Scientist: The target is the transcriptional coactivator p15 (PC4) C-terminal domain-containing protein from the Parcubacteria group.

Target sequence: MERLDNTPDLPENIEIKIGLKVIVESFLYEVESKKADGRWLLFREGPNKQLVPRLHITLTEEAIRYWLKKAQKELRKW

Starting binder: GKFRMKFSKKNLKEGRKEVKKLIDELVDEDEEVDENAENKAGIDFDMKKKSVEVEIDANTSKLSSKQKRELKRDLKDQSDEGFRIAEKMFN

Predicted starting complex, target first:
């Protein structure tokens, strides 16, 4: 994190924490926890909650910021 | 059952195919029966700069044949999603 300011809508300034929602590829993921090595566990609800209730991916902070920036670019095409 | 595999950019396409074969084997294999286990399955993609590690676990001992087919489809779809994410992260 390069800066501490109160401009939270820029991708580089968004605080990564439990509950942060991130569009990864075509689905909305949510930060579930921080792993011991500093990477982040994210999840989304599976299509069949009884059999596969959650899908998990582990991403670095750098990867999360990549997806945050990509989502901002997609919104700008509007 | 459970399996864990690691792939690099060079073998992502072959890894994607191999994981689908292993999903079929994992769901069809009932040798590890646990009467007290919950019917749960999950997939985890651990994304690093030059590699991805995939872990898939499933407890299928109490599933019907129909549920096993649905689980295979769901796991394969999620696997495809994870590999697409990995491909983007390697670029």
């Amino acid at each position: 994190m390069e800066r501490l300011d109160n401009t939270p809508d820029l991708p580089e300034n968004i605080e990564i924490k439990i509950g942060l929602k991130v569009i990864v590829e075509s689905f909305l993921y949510e930060v579930e926890s921080k792993k011991a090595d500093g990477r982040w566990l994210l999840f989304r609800e599976g299509p069949n909650k009884q059999l596969v209730p959650r899908l998990h991916i582990t991403l670095t902070e750098e990867a999360i910021r990549y997806w945050l920036k990509k989502a901002q670019k997609e919104l700008r095409k509007w | 059952g459970k399996f864990r595999m690691k792939f690099s950019k060079k073998n992502l396409k072959e890894g994607r195919k191999e994981v689908k074969k292993l999903i079929d084997e994992l769901v069809d294999e009932d040798e590890e029966v646990d009467e007290n286990a919950e019917n749960k399955a999950g997939i985890d993609f651990d994304m690093k700069k030059k590699s991805v590690e995939v872990e898939i676990d499933a407890n299928t001992s109490k599933l019907s044949s129909k549920q096993k087919r649905e689980l295979k489809r769901d796991l394969k779809d999620q696997s495809d999603e994870g590999f697409r994410i990995a491909e983007k992260m390697f670029n």

Colleague: The structures and effects on binding are all computed, so they are plausible estimates rather than measurements.

Scientist: The first round puts isoleucine in place of Glu81, in the binder's second helix. What happens?

Colleague: It is expected to reduce affinity relative to the starting design, which remains our reference, the best so far. Glu81 rests against the target's Phe27, hydrogen-bonds to Tyr29 and forms a salt bridge with Arg44. Isoleucine keeps only the Phe27 contact, apparently giving up polar interactions without adding packing. The binder's Gln78 picks up a hydrogen bond to Arg44, but its Ile43 loses a backbone bond to target His56.

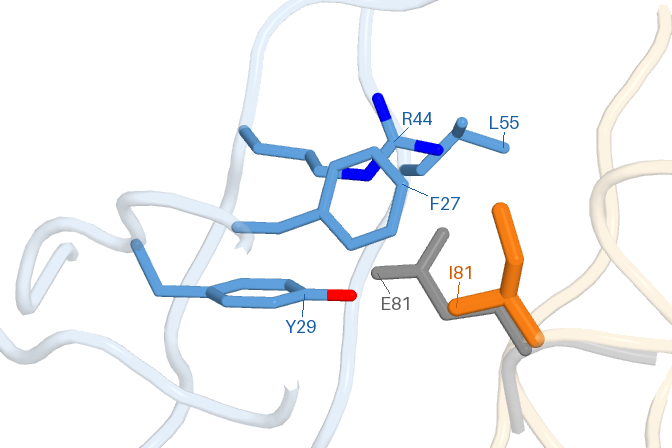
Isoleucine (orange) in place of the binder's Glu81 (gray), with target residues Phe27, Tyr29 and Arg44 in blue. These views use one predicted model apiece and draw its polar contacts as dashes; the discussion ignores those that don't recur across predictions.

Scientist: What about lysine in place of Ala41, in the binder's second strand?

Colleague: Predicted affinity is about the same. Alanine pairs its backbone with that of target Leu51. Lysine still hydrogen-bonds to the Leu51 backbone and also lies against that residue, with no evident benefit.

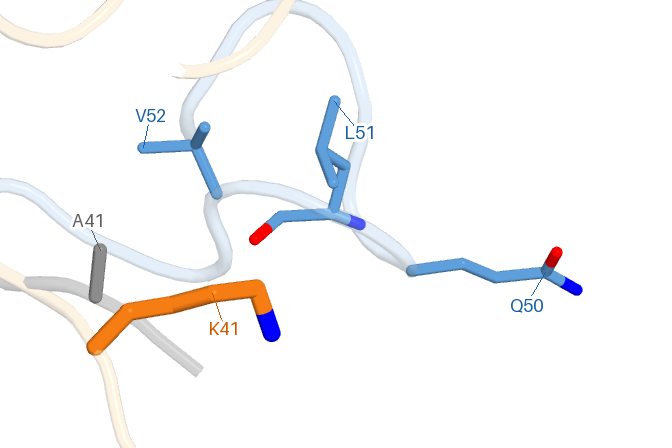
Lysine in place of Ala41, beside target Gln50, Leu51 and Val52.

Scientist: And phenylalanine in place of Ile85, in the binder's second helix?

Colleague: That is computed to be unfavorable. Isoleucine sits against target Val24, Glu25 and Ile57. The ring leaves Glu25 and reaches Leu59 and Trp67, while the binder's Lys88 loses its own contact with Trp67 and its Ala41 loses the backbone bond to target Leu51. The extra bulk may disturb the surrounding fit.

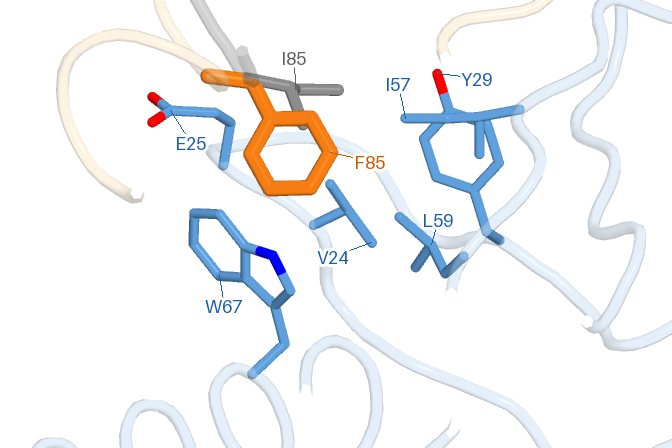
Phenylalanine in place of Ile85, with target Val24, Glu25, Ile57, Leu59 and Trp67.

Scientist: How does the binder fare with phenylalanine in place of Glu81?

Colleague: By the model, it is about as likely to bind as the reference. Glutamate's hydrogen bond and salt bridge go, but the ring spreads across target Val24, Glu25, Phe27 and Tyr29, and the binder's Gln78 takes over the bond to Tyr29. That broader packing plausibly compensates where isoleucine could not.

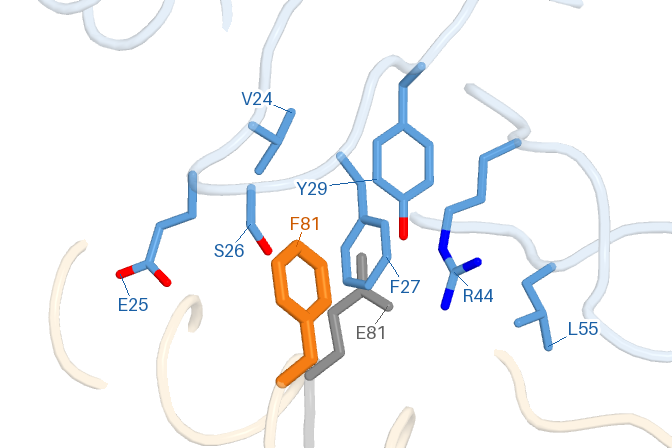
Phenylalanine in place of Glu81, among target Val24, Glu25, Phe27, Tyr29 and Arg44.

Scientist: What comes of proline in place of Gln78, in the same helix?

Colleague: The design is less likely to bind, by the model. Both residues touch target Leu55, but the binder shifts, and its Ala41 and Phe45 lose backbone bonds to target Leu51 and His56. Proline lacks the amide hydrogen that a helix uses, so it may distort this one.

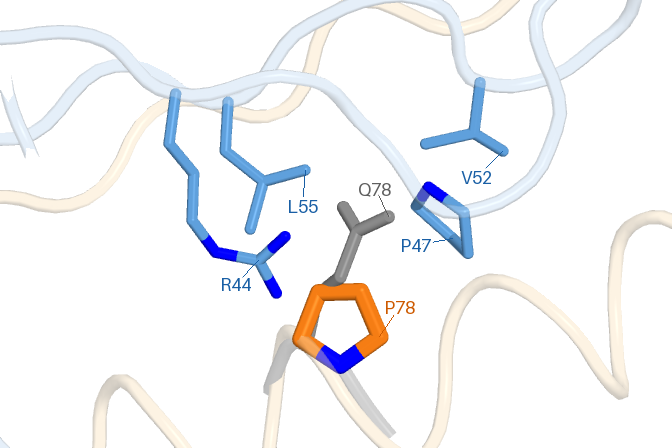
Proline in place of Gln78, near target Arg44, Pro47, Val52 and Leu55.

Scientist: Earlier in that helix, what does aspartate in place of Glu70 do?

Colleague: It leaves expected affinity essentially unchanged. Glutamate only grazes target Asn48 and Leu51, and the shorter aspartate has no consistent contact, so there seems to be little to lose.

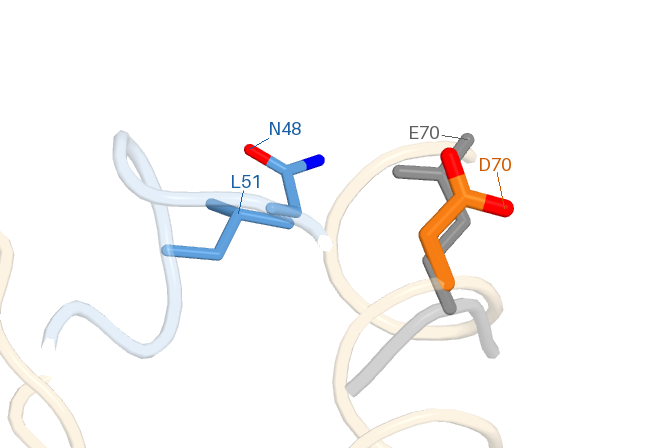
Aspartate in place of Glu70, with target Asn48 and Leu51.

Scientist: And next door, phenylalanine in place of the binder's Leu71?

Colleague: This mutation is computed to be neutral. Leucine hardly reaches target Leu51 and Val52, whereas the ring settles against both. However, the binder's Ala41 loses its backbone bond to Leu51, so gain and loss may cancel.

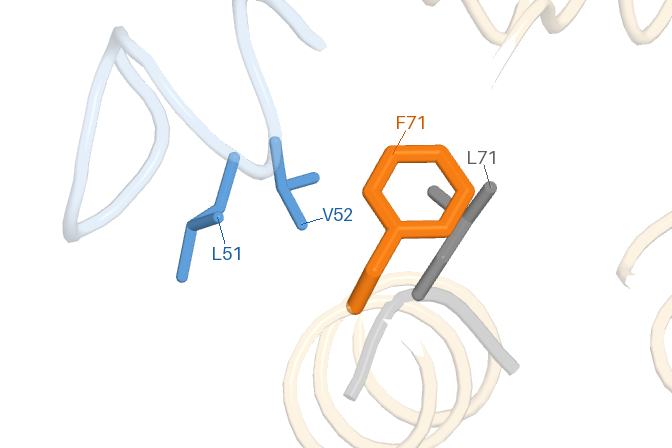
Phenylalanine in place of Leu71, beside target Leu51 and Val52.

Scientist: What about proline in place of Leu71?

Colleague: Affinity is expected to fall. Proline contacts target Leu51, but the binder moves: its Ala41 and Phe45 lose backbone bonds to target Leu51 and His56, and its Ile43 now pairs with target Thr58. Since phenylalanine is tolerated here, the likely cause is a helix distortion that alters the strand pairing.

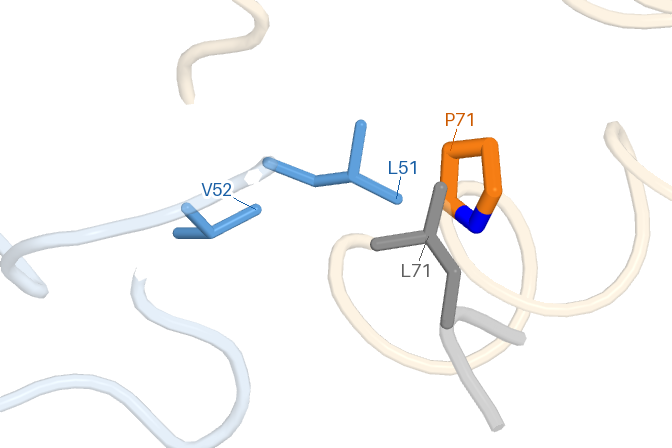
Proline in place of Leu71, beside target Leu51 and Val52.

Scientist: This round has proline in place of Met47, in the binder's second strand.

Colleague: It is computed to be unfavorable. Methionine pairs its backbone with target Thr58 and leans on Leu59. Proline does neither, merely brushing target Thr60 and Glu62, and the binder shifts so that its Ile43 pairs with Thr58 instead. Proline's inability to donate a backbone hydrogen bond probably makes it a poor fit for this strand.

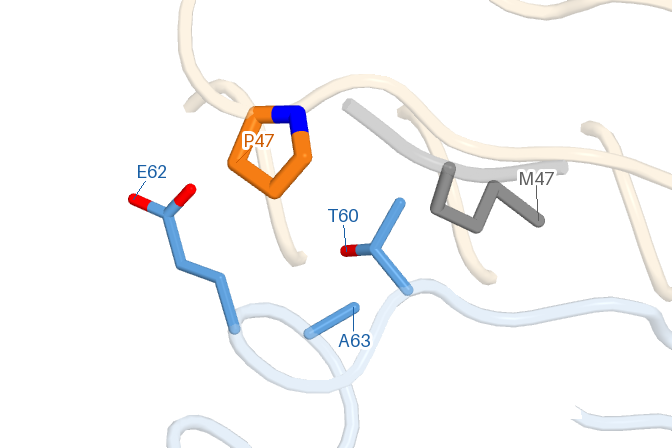
Proline in place of Met47, with the old binder laid onto the new pose near target Thr60, Glu62 and Ala63.

Scientist: How about methionine in place of the binder's Ile85?

Colleague: By the model, binding becomes less likely. Methionine keeps the contacts with target Val24, Glu25 and Ile57 and adds Tyr29, so the contacts don't explain the drop. Taken with phenylalanine, it suggests that this spot prefers isoleucine's compact, branched shape.

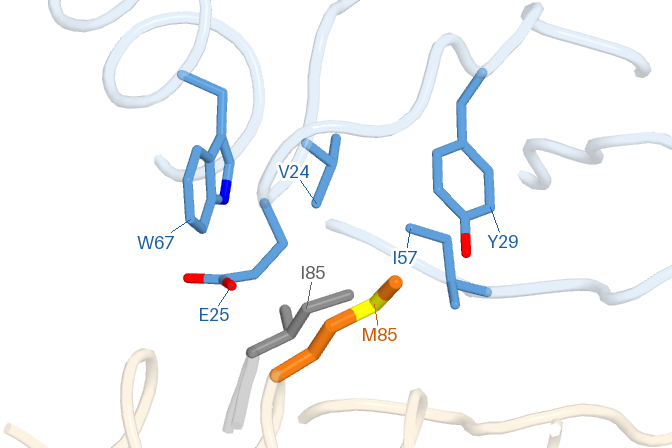
Methionine in place of Ile85, among target Val24, Glu25, Tyr29 and Ile57.

Scientist: And isoleucine in place of Gln67, in the binder's second helix?

Colleague: No real change in affinity is expected. A glancing contact with target Leu51 becomes firmer hydrophobic packing, but that alone seems too little to matter.

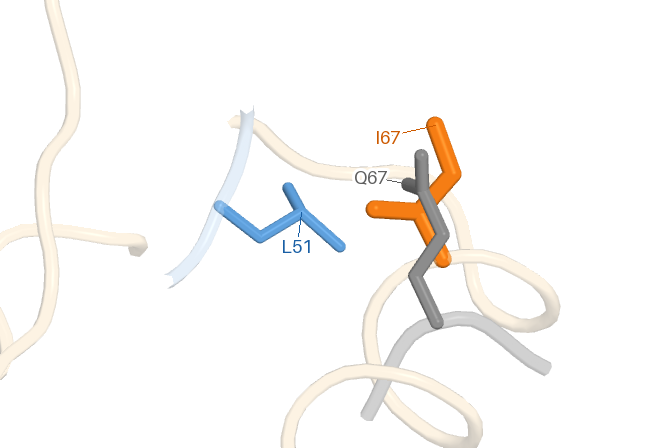
Isoleucine in place of Gln67, next to target Leu51.

Scientist: What does threonine in place of Asn39 do, in a binder loop?

Colleague: The computed effect is negligible. Asparagine skims target Gln50, and threonine skims both Gln50 and Leu51. Neither side chain engages the target much.

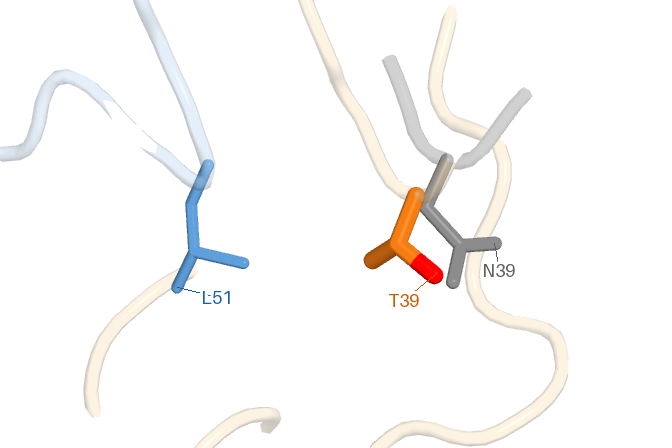
Threonine in place of Asn39, next to target Leu51.

Scientist: Back in the binder's second strand, what about histidine in place of Phe45?

Colleague: That is expected to reduce affinity sharply. Phe45 makes backbone hydrogen bonds with target His56 and Thr58, and with histidine the model can no longer place the binder reliably. Histidine could make the same backbone bonds, so those contacts alone don't explain it. Perhaps the hydrophobic phenyl ring holds the strand in position in a way the smaller, polar ring cannot.

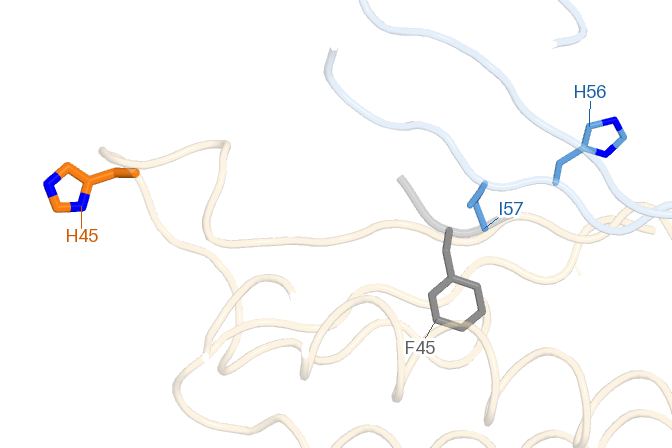
Histidine in place of Phe45, with the variant laid onto the earlier design's pose beside target His56 and Ile57.

Scientist: And glutamate in place of its neighbor, Asp46?

Colleague: The mutation is computed to be unfavorable. Aspartate forms a salt bridge with target Arg39 and touches Thr58. Glutamate keeps both and adds a bridge to target Lys35, as does the binder's Asp44. The binder's Ala41 loses its backbone bond to target Leu51, but that also happens in neutral rounds, so the cause is unclear. Extra salt bridges do not guarantee a better prediction.

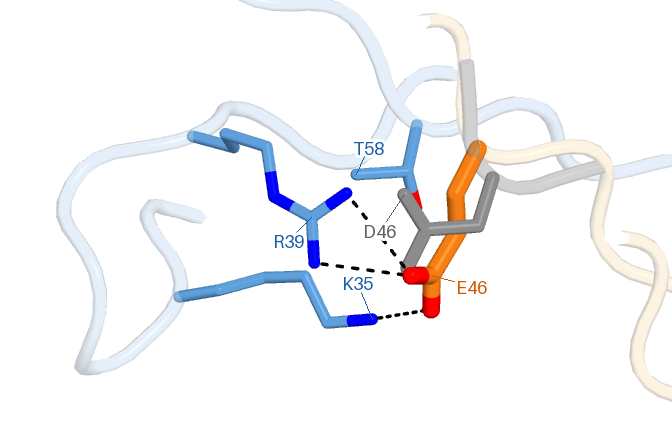
Glutamate in place of Asp46, with target Lys35, Arg39 and Thr58.

Scientist: What happens with tyrosine in place of the binder's Glu81?

Colleague: Predicted affinity stays level with the reference. Like phenylalanine, tyrosine covers target Val24, Glu25, Phe27 and Tyr29, and it also hydrogen-bonds to the Val24 backbone. The binder shifts and its strand pairing changes, yet an aromatic ring again seems to make up for glutamate's lost interactions.

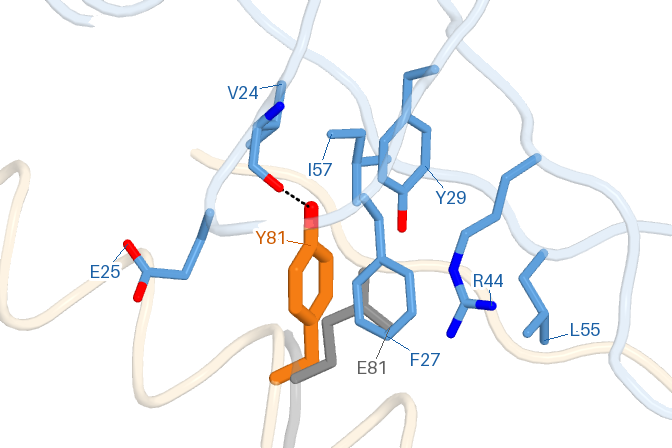
Tyrosine in place of Glu81, among target Val24, Glu25, Phe27, Tyr29 and Arg44.

Scientist: Toward the end of that helix, how does tryptophan in place of Met89 fare?

Colleague: It is neither more nor less likely to bind, by the model. Methionine lies against Ala63, Tyr66 and Trp67 on a target helix. Tryptophan keeps the first two and swaps Trp67 for Glu62, apparently an even trade.

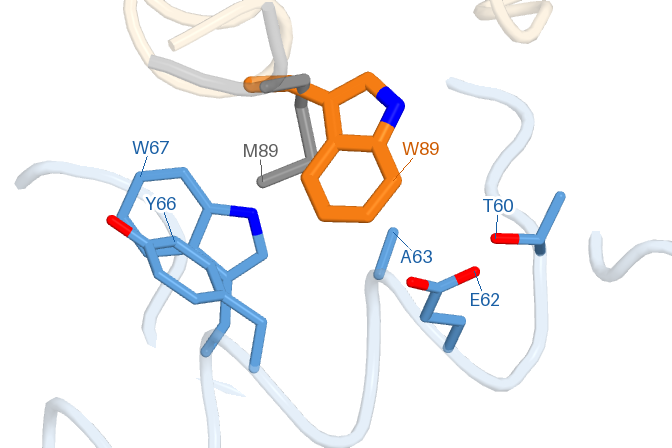
Tryptophan in place of Met89, near target Glu62, Ala63, Tyr66 and Trp67.

Scientist: What about tyrosine in place of the binder's Met47?

Colleague: It is expected to enhance affinity, and this design becomes the reference. Unlike proline, tyrosine preserves the backbone pairing with target Thr58 and the contact with Leu59. It also reaches target Ile57, and its backbone hydrogen-bonds to Arg39. Meanwhile, the binder's Met89 moves from the target helix onto Leu59. The gain plausibly comes from covering more of the target's hydrophobic strand with the pairing intact.

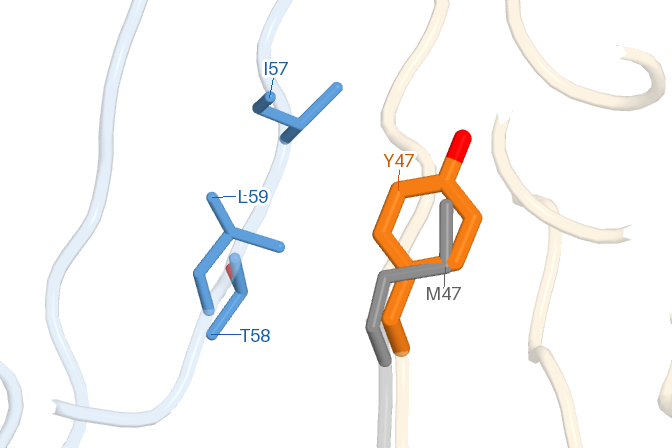
Tyrosine in place of Met47, alongside target Ile57, Thr58 and Leu59.

Scientist: With Tyr47 carried forward, what does isoleucine in place of Asp74 do, in the binder's second helix?

Colleague: The design is far more likely to bind, by the model, and becomes the new reference. Aspartate touches target Pro47, while isoleucine fits against both Pro47 and Val52. A hydrophobic side chain probably suits this nonpolar patch because it avoids the cost of stripping water from a charge. The binder's Lys40 also gains contact with target Pro53, and its Glu70 hydrogen-bonds to target Asn48. The improvement comes even though binder Ile43 leaves target Leu55 and binder Glu81 loses its bonds to target Tyr29 and Arg44.

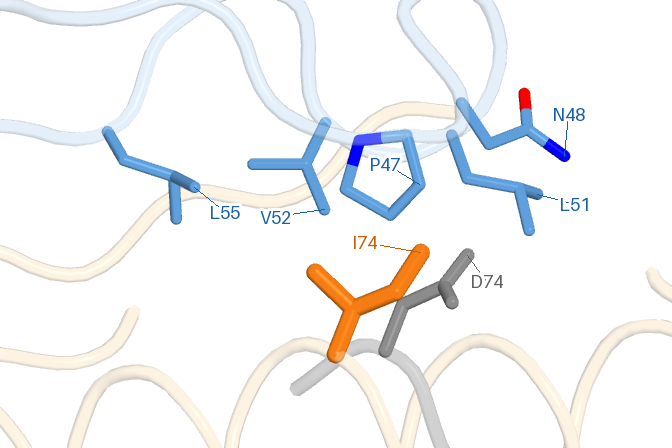
Isoleucine in place of Asp74, with target Pro47, Asn48, Leu51, Val52 and Leu55.

Scientist: On that reference, what about glycine in place of Glu29, in a binder loop?

Colleague: It is computed to make little difference and is not kept. Neither residue has any lasting contact with the target, which presumably explains it.

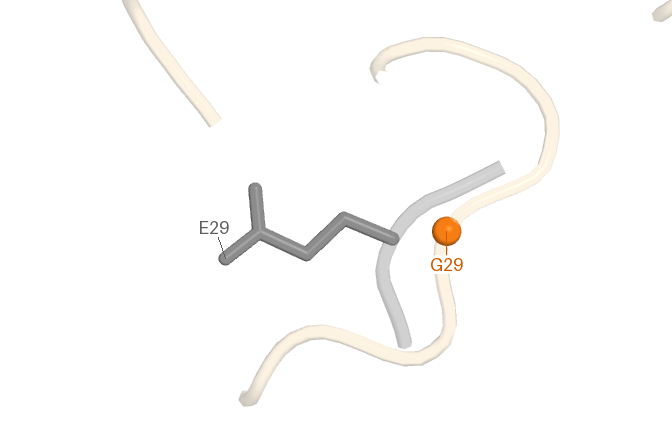
Glycine in place of Glu29, with no target residue close enough to be drawn.

Scientist: Which design comes out best overall?

Colleague: The one with tyrosine in place of Met47 and isoleucine in place of Asp74. Its interface is confidently predicted, and its expected affinity is far above that of the starting design.

Its sequence is: GKFRMKFSKKNLKEGRKEVKKLIDELVDEDEEVDENAENKAGIDFDYKKKSVEVEIDANTSKLSSKQKRELKRILKDQSDEGFRIAEKMFN

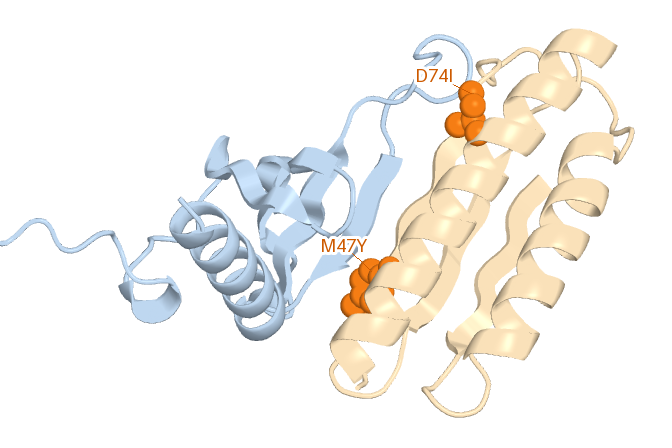
The whole final complex, with the target in pale blue, the binder in pale orange, and the binder's Tyr47 and Ile74 side chains as orange spheres.

Scientist: So what does this target want from a binder?

Colleague: The predictions favor a paired strand with a helix packed alongside. The binder's Ala41, Ile43, Phe45 and Tyr47 make backbone bonds to target Leu51, His56 and Thr58. Along that strand, the model prefers phenylalanine at 45, aspartate at 46 facing target Lys35 and Arg39, and tyrosine at 47 over target Ile57 and Leu59.

On the binder's helix, it favors hydrophobic isoleucine at 74 against target Pro47 and Val52, and compact isoleucine at 85 near target Val24. Position 81, beside target Phe27, accepts glutamate or an aromatic ring, and 89 accepts methionine or tryptophan, at least in the starting design.

The predictions argue most strongly against histidine at binder position 45, and also against proline at 47, 71 or 78, phenylalanine or methionine at 85, isoleucine at 81 and glutamate at 46. Extra packing around target Leu51 does little. The computed gains come from covering nonpolar target surface while keeping the strand pairing in place.